A tyrosine stands at the end of a strand in our target, a DUF1905 domain-containing protein, on a surface it shares with prolines, lysines and arginines. Facing it is a helical minibinder of 65 residues. Every structure and binding change here is a computational prediction, and none is an experimental observation.

The target: MEFVVKVHKLGINPCVDVPERIVNALLRDAKKQSGPVQVKGTLDGAAFETSVVKYSGGWRLYLNTQMRKDAGVDVGDTVHFTLQYDPVPRVRVPPMPETLRVALAKNKYAKERWHLQPRSRRKEILAYLNSLKTKESLERNVCKIIKMLVK

The starting binder: SSEVERLQKELKEKTKEMKELYNQGKILEAKKVGEKIMPIIDELEKRGATEGLPEVMNFLIKLFQ

A model of the two together, with the target as the first chain:
């Protein structure tokens, strides 16, 4: 499905309004009556994955910084979308703390072993590290993780 | 009104639950709670009770991207 639309802002968030005919097709494809719908497509030819959500009386597709950079677009531009329902569930992995990223960059063997860990294991470790409240605790636990990886 | 107060209480409780699930790495479960939050936000907005809604919506935008 294709449409042409102007990029605007809701508060601080750049977005576009999705035509109701396209929303109705997306909801039918998702077998949903309402709520966020996962989509994939192109924005001026640049590929993206996101969701269409209802907010403030309309259906919105938000353009994050990466999407705008990839497509070379910004608020006020008229842009061309291709859009379709994406049935594949997306699990966002918690962010990697800088302390872990630096530690892995210094140890290629640990870095390779990190990427060999099951995805669920990496997710658990990242969630735990992000829960830590002090730099000392984070550093201590990153050290333990590096030692475990190189065993 | 009492309906607005009920919705605000429900929003606060579900937002806490969603954020706790997210922090535990339970992203799909956090998304399911977020889906229940969106109609609450819509109703509060229709009733003019918009305090705190932008912060919750900003979290939801990130969650669903």
């Amino acid at each position: 499905m294709e449409f042409v639309v102007k990029v605007h802002k809701l508060g601080i968030n750049p977005c576009v309004d999705v035509p109701e005919r396209i929303v109705n097709a997306l909801l039918r494809d998702a077998k949903k009556q309402s709520g966020p719908v996962q989509v994939k497509g192109t924005l001026d030819g640049a590929a993206f994955e996101t969701s269409v959500v209802k907010y403030s009386g309309g259906w919105r597709l938000y353009l994050n910084t990466q999407m705008r950079k990839d497509a070379g677009v910004d608020v006020g531009d008229t842009v061309h979308f291709t859009l379709q329902y994406d049935p594949v569930p997306r699990v966002r992995v918690p962010p990697m703390p800088e302390t872990l990223r630096v530690a892995l960059a210094k140890n290629k063997y640990a870095k390779e072993r990190w990427h060999l860990q099951p995805r669920s294991r990496r997710k658990e470790i990242l969630a735990y590290l992000n829960s830590l409240k002090t730099k000392e605790s984070l550093e201590r636990n990153v050290c333990k993780i590096i030692k475990m990886l190189v065993k | 009104s009492s309906e607005v107060e009920r919705l605000q209480k429900e929003l606060k409780e579900k937002t806490k639950e969603m954020k706790e699930l997210y922090n535990q790495g339970k992203i799909l479960e956090a998304k399911k709670v977020g889906e229940k939050i969106m109609p609450i936000i819509d109703e509060l907005e229709k009733r003019g009770a918009t305090e705190g809604l932008p912060e919750v919506m900003n979290f939801l935008i990130k969650l669903f991207q």

That tyrosine is the target's Tyr55, and the binder meets the surrounding site mainly with its second and third helices. Each trial mutates the current lead, the best design so far, and is compared with it.

Binder Asn58, in the third helix, hydrogen-bonds to target Asn13. Would you expect N58Q to destabilise the modelled complex? No, stability likely stays about the same. Glutamine offers the same amide on a longer arm and keeps the bond. The starting design remains the lead.

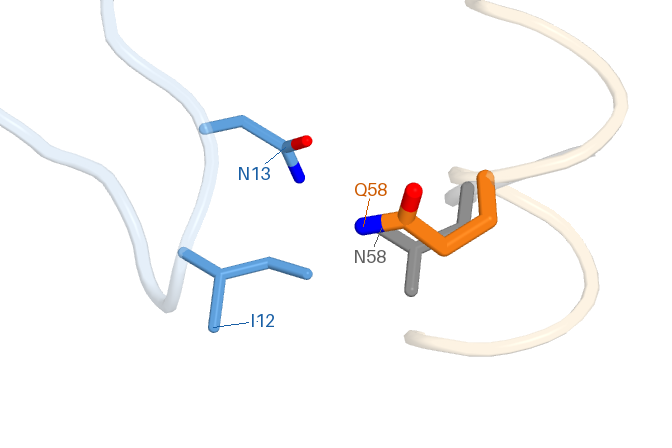
N58Q near target Ile12 and Asn13, with the old side chain in gray, the new one in orange and the target's residues in blue. Here and below, any dashes link polar atoms that lie close in one sampled model; the discussion ignores those that don't recur across predictions.

Binder Ile61, further along that helix, rests against target Asn13 and Tyr62. Does I61M help or hurt predicted binding? It hurts badly, and the variant has no reliable docked position. A flexible methionine may be a poor substitute for a compact, branched side chain here.

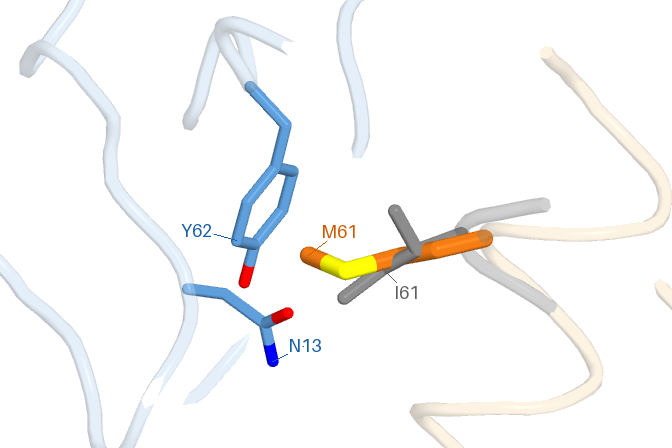
I61M laid onto the earlier design's pose, beside target Asn13 and Tyr62.

Binder Asp42, in the second helix, only grazes target Gly57, while binder Asn58 bonds to target Asn13. With D42E and N58Q together, would the modelled grip be firmer? Yes, and both mutations enter the lead. Glu42 packs against target Lys54 and forms a salt bridge with it. Gln58 keeps the Asn13 bond, though binder Ile61 slips off that residue. Since N58Q alone was neutral, the longer reach of the acid probably explains the gain.

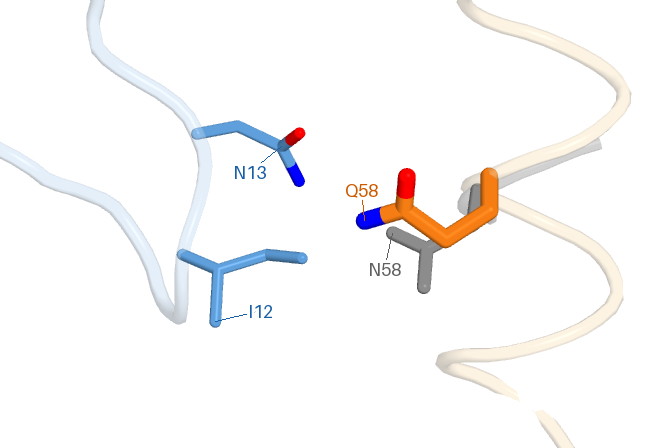
The N58Q half of the pair, with target Ile12 and Asn13.

Binder Glu45 lies against target Tyr55 and hydrogen-bonds to the backbone of Ser56. Is E45K predicted to bind more tightly or more loosely? Far more loosely. The lysine merely rests on Ser56, and binder Glu42 trades its Lys54 salt bridge for contacts with Tyr55 and Ser56. A positive charge seems unwelcome on this stretch.

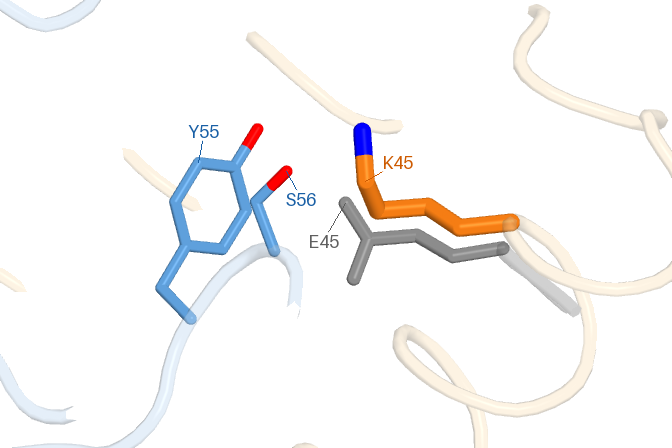
E45K beside target Tyr55 and Ser56.

Binder Leu28 touches target Pro89 and Val91, while binder Phe64 covers target Pro36 and makes a backbone hydrogen bond to Ser51. Are L28M and F64L worth keeping as a pair? No, predicted binding falls steeply and no convincing pose emerges. Both reshape hydrophobic contacts, so either could be responsible.

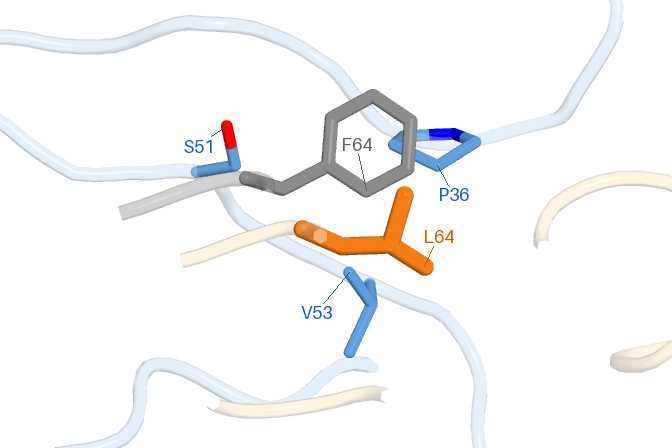
F64L with target Pro36, Ser51 and Val53.

Binder Lys31 hydrogen-bonds to the backbone of target Arg90. If we need predicted binding at least as good as the lead's, does K31Q clear the bar? Yes, it roughly matches it, though the lead stays unchanged. Gln31 finds no lasting partner, and binder Ile27 and Leu28 let go of the same loop, while binder Gln65 gains a backbone bond to target Arg92. The Lys31 bond looks dispensable.

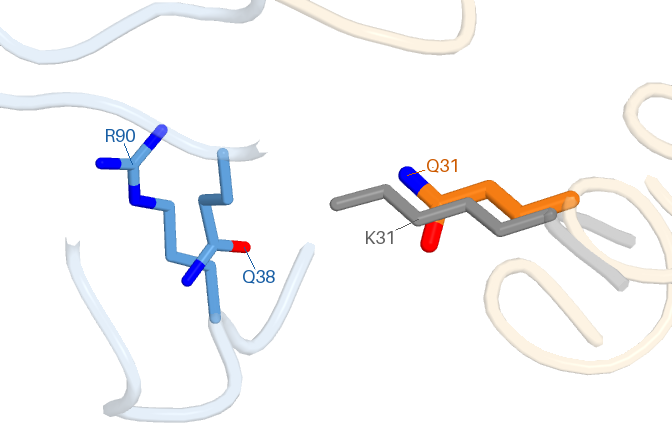
K31Q with target Gln38 and Arg90.

Binder Leu63, in the third helix, just brushes target Arg92. Should L63D be expected to destabilise the complex? Yes, severely, leaving no dependable pose. So faint a contact does not explain the loss. Perhaps the leucine supports the binder's own fold, and aspartate is also a poor helix former.

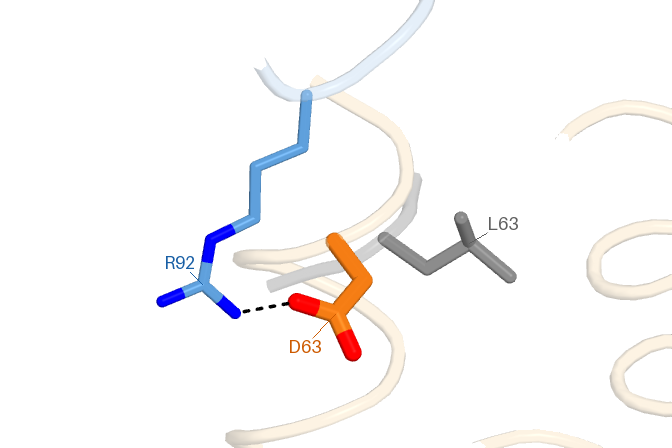
L63D near target Arg92.

Binder Met38, in the second helix, sits on target Pro36 in the current lead. Does M38F help or hurt in the model? It helps greatly and joins the lead. The ring spans target Pro36 and Val53, plausibly covering this hydrophobic patch better than a flexible chain can. Binder Ile61 returns to target Asn13, binder Phe64 pairs backbones with target Ser51, and the backbone bond to target Arg92 passes from binder Lys62 to Gln65.

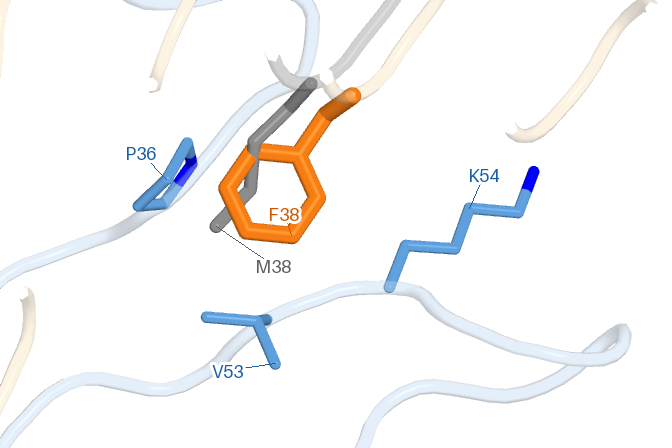
M38F with target Pro36, Val53 and Lys54.

Binder Glu45 still contacts target Tyr55 and the Ser56 backbone. Would E45D give a firmer predicted hold? No, about the same as before, so Glu45 stays. The shorter acid hardly reaches target Ser56 and Gly57. Set beside E45K, this suggests that charge matters more here than the particular contacts.

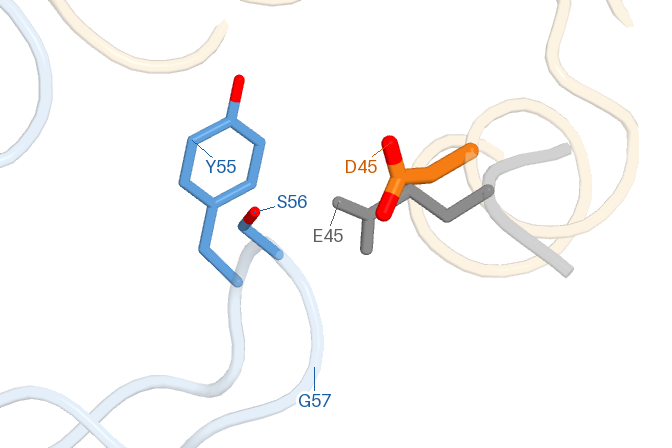
E45D with target Tyr55, Ser56 and Gly57.

Gln65, the binder's C-terminal residue, packs against and hydrogen-bonds to target Asn64, and has a backbone bond to Arg92. Is Q65F a tighter or looser binder in the model? Much looser. The ring lies on target Ser51, Val53 and Tyr62, with a backbone bond to Asn64, but binder Phe64 loses its backbone pairing with Ser51 and binder Lys31 its bond to Arg90. The added packing apparently cannot repay the lost polar contacts.

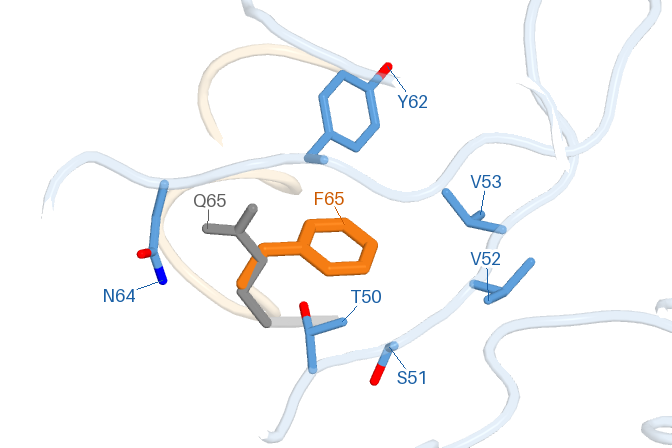
Q65F among target Ser51, Val53, Tyr62 and Asn64.

Binder Glu42 forms the salt bridge to target Lys54. Would E42R be worth adopting? No, predicted binding declines. Arginine puts a positive charge close to the lysine, presumably turning attraction into repulsion, and binder Ile61 loses touch with target Asn13.

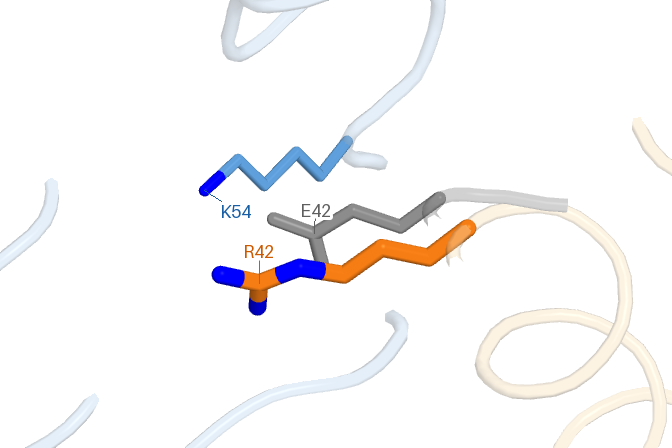
E42R beside target Lys54.

Binder Gln65 engages target Asn64 and Arg92. Does Q65L at least equal the lead's predicted binding? No, it falls far short. Leucine keeps the Arg92 bond and touches target Tyr62, but leaves Asn64, and the backbone pairing of binder Phe64 with target Ser51 again disappears. Both hydrophobic replacements point to a need for a polar side chain here.

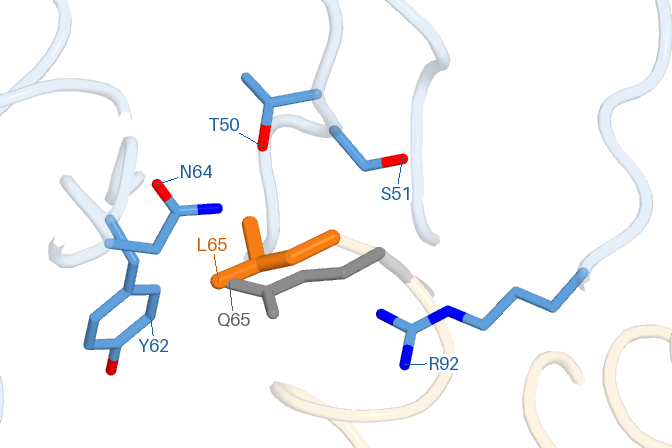
Q65L among target Ser51, Tyr62, Asn64 and Arg92.

Binder Ser1 makes no lasting target contact, and binder Met57 leans on target Tyr55. Would you expect S1D with M57Y to destabilise the modelled complex? Yes, greatly. Asp1 stays clear of the target, while Tyr57 packs on Tyr55 and Tyr62 and hydrogen-bonds to the latter. Binder Glu45 loses its Tyr55 packing, Phe64 its backbone pairing with Ser51, and Gln65 its bond to Asn64. The bulky ring may displace these contacts, but neither mutation is tested alone.

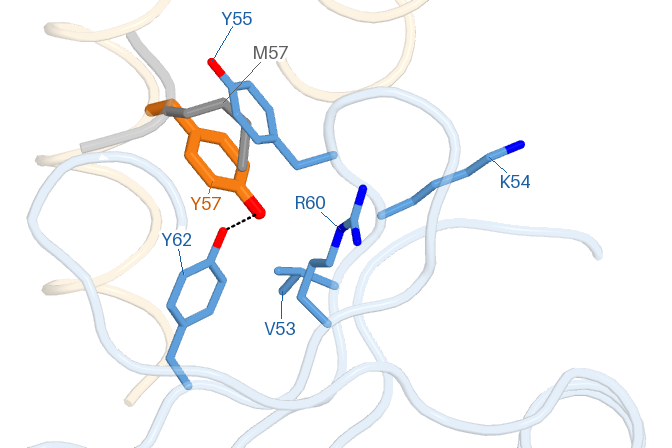
M57Y with target Val53, Tyr55, Arg60 and Tyr62.

Binder Glu35 forms a salt bridge with target Lys32 and touches Pro36. Does E35D help or hurt predicted binding? Neither, and Glu35 is retained. Aspartate only skims both partners, so the close salt bridge seems to add little, at least while the negative charge remains.

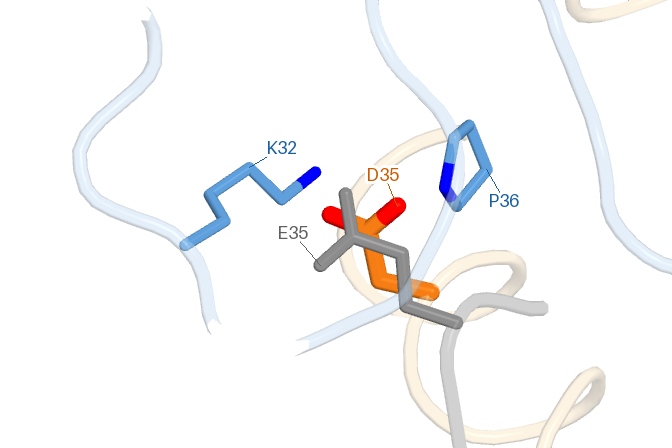
E35D near target Lys32 and Pro36.

Binder Phe38 covers target Pro36 and Val53. Would F38Y hold the target more firmly in the model? No, less firmly. Tyrosine touches the same residues, so the contacts alone offer no explanation. Its hydroxyl may be costly to bury on a nonpolar patch.

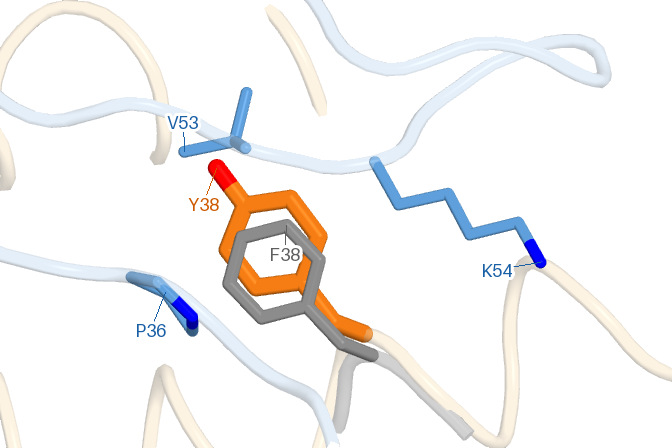
F38Y with target Pro36, Val53 and Lys54.

With binder Phe38 still on target Pro36 and Val53, is F38W predicted to be tighter or looser? Far looser. The partners again stay the same, but the larger indole may fit the space poorly. Of the side chains tried here, phenylalanine fares best.

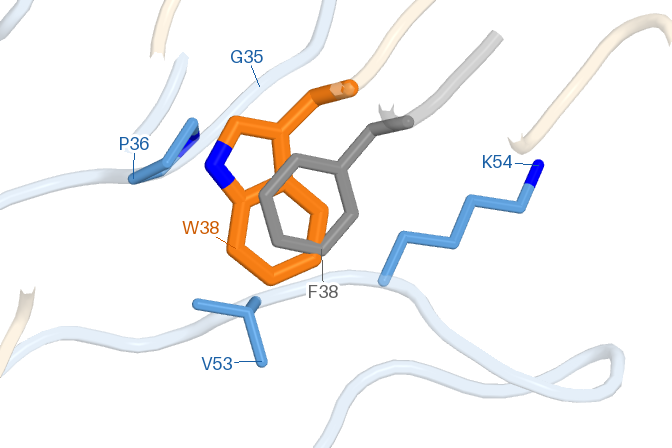
F38W with target Gly35, Pro36, Val53 and Lys54.

Binder Pro39, within the second helix, has no persistent contact with the target. Is P39D worth keeping? Yes, predicted binding improves, and the mutation is carried forward. Asp39 makes no steady contact either, so the effect looks indirect. Removing proline may settle the helix that carries Phe38 and Glu42, or the extra negative charge may suit this basic surface.

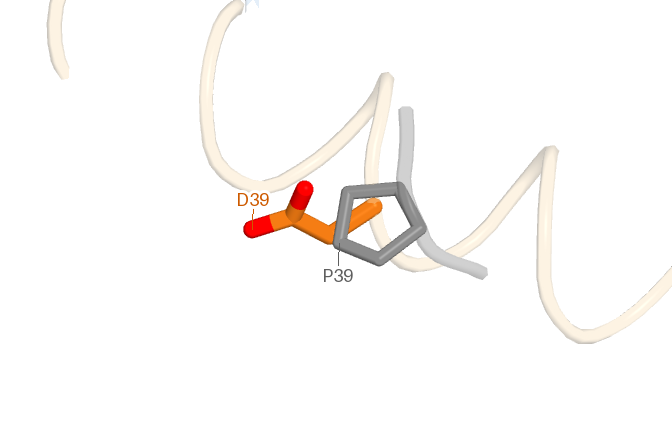
P39D, with no target residue close enough to be drawn.

Binder Glu45 contacts target Tyr55 and Ser56, and binder Gln58 now rests on target Ile12. Does E45N with Q58M meet the lead's standard of predicted binding? No, it falls short. Met58 still touches Ile12, but Asn45 scarcely reaches Tyr55 or Ser56. Binder Glu42 moves toward target Tyr55, Ser56 and Gly57, giving up its Lys54 salt bridge. That echoes E45K and hints that an acid at 45 keeps Glu42 in place, although Q58M may share the blame.

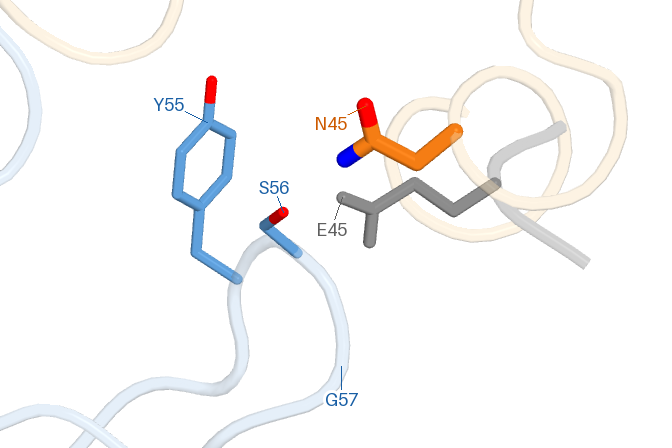
E45N with target Tyr55, Ser56 and Gly57.

Binder Tyr22, in the first helix, makes glancing contact with target Pro95. Should Y22A destabilise the modelled complex? No, stability is likely about unchanged, and the lead keeps its tyrosine. Alanine has no steady contact with the target, suggesting that the ring contributes little at this edge of the site.

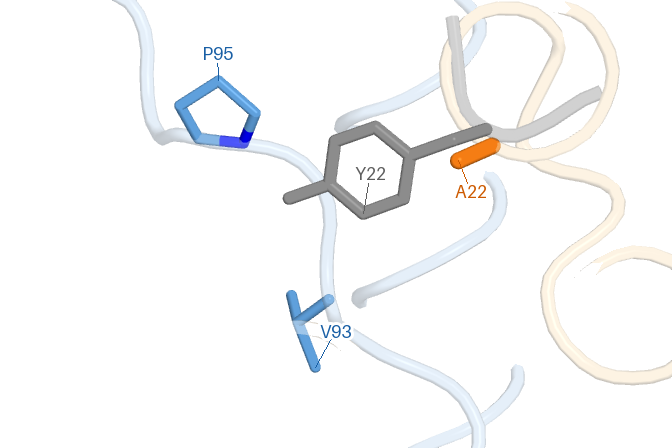
Y22A near target Val93 and Pro95.

The best design overall carries M38F, P39D, D42E and N58Q. It is predicted to bind far better than the starting design, with a confidently modelled interface.

Its sequence: SSEVERLQKELKEKTKEMKELYNQGKILEAKKVGEKIFDIIEELEKRGATEGLPEVMQFLIKLFQ

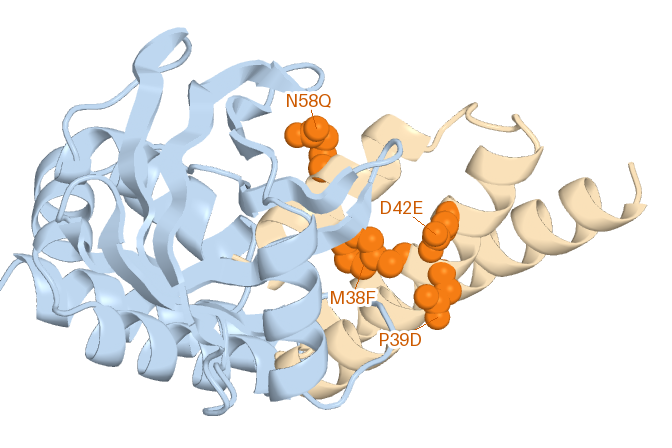
The whole final complex, with the target in pale blue, the binder in pale orange and the side chains that differ from the start as orange spheres.

So what does this target want? The predictions favor a closely fitted hydrophobic centre: phenylalanine at binder position 38 over target Pro36 and Val53, and isoleucine at 61 against target Asn13 and Tyr62. Binder Phe64 on Pro36, and Ile41 and Met57 on Tyr55, complete that packing, though their individual contributions are not isolated. Around the centre, the predictions favor a glutamate at binder position 42 to reach target Lys54, an acid of either length at 45, aspartate over proline at 39, and a polar glutamine at 65 beside target Asn64. Binder positions 22, 31, 35 and 58 tolerate the single mutations tried. The changes to avoid are positive charge at 42 or 45, rings larger or more polar than phenylalanine at 38, methionine at 61, aspartate at 63 and hydrophobic side chains at 65.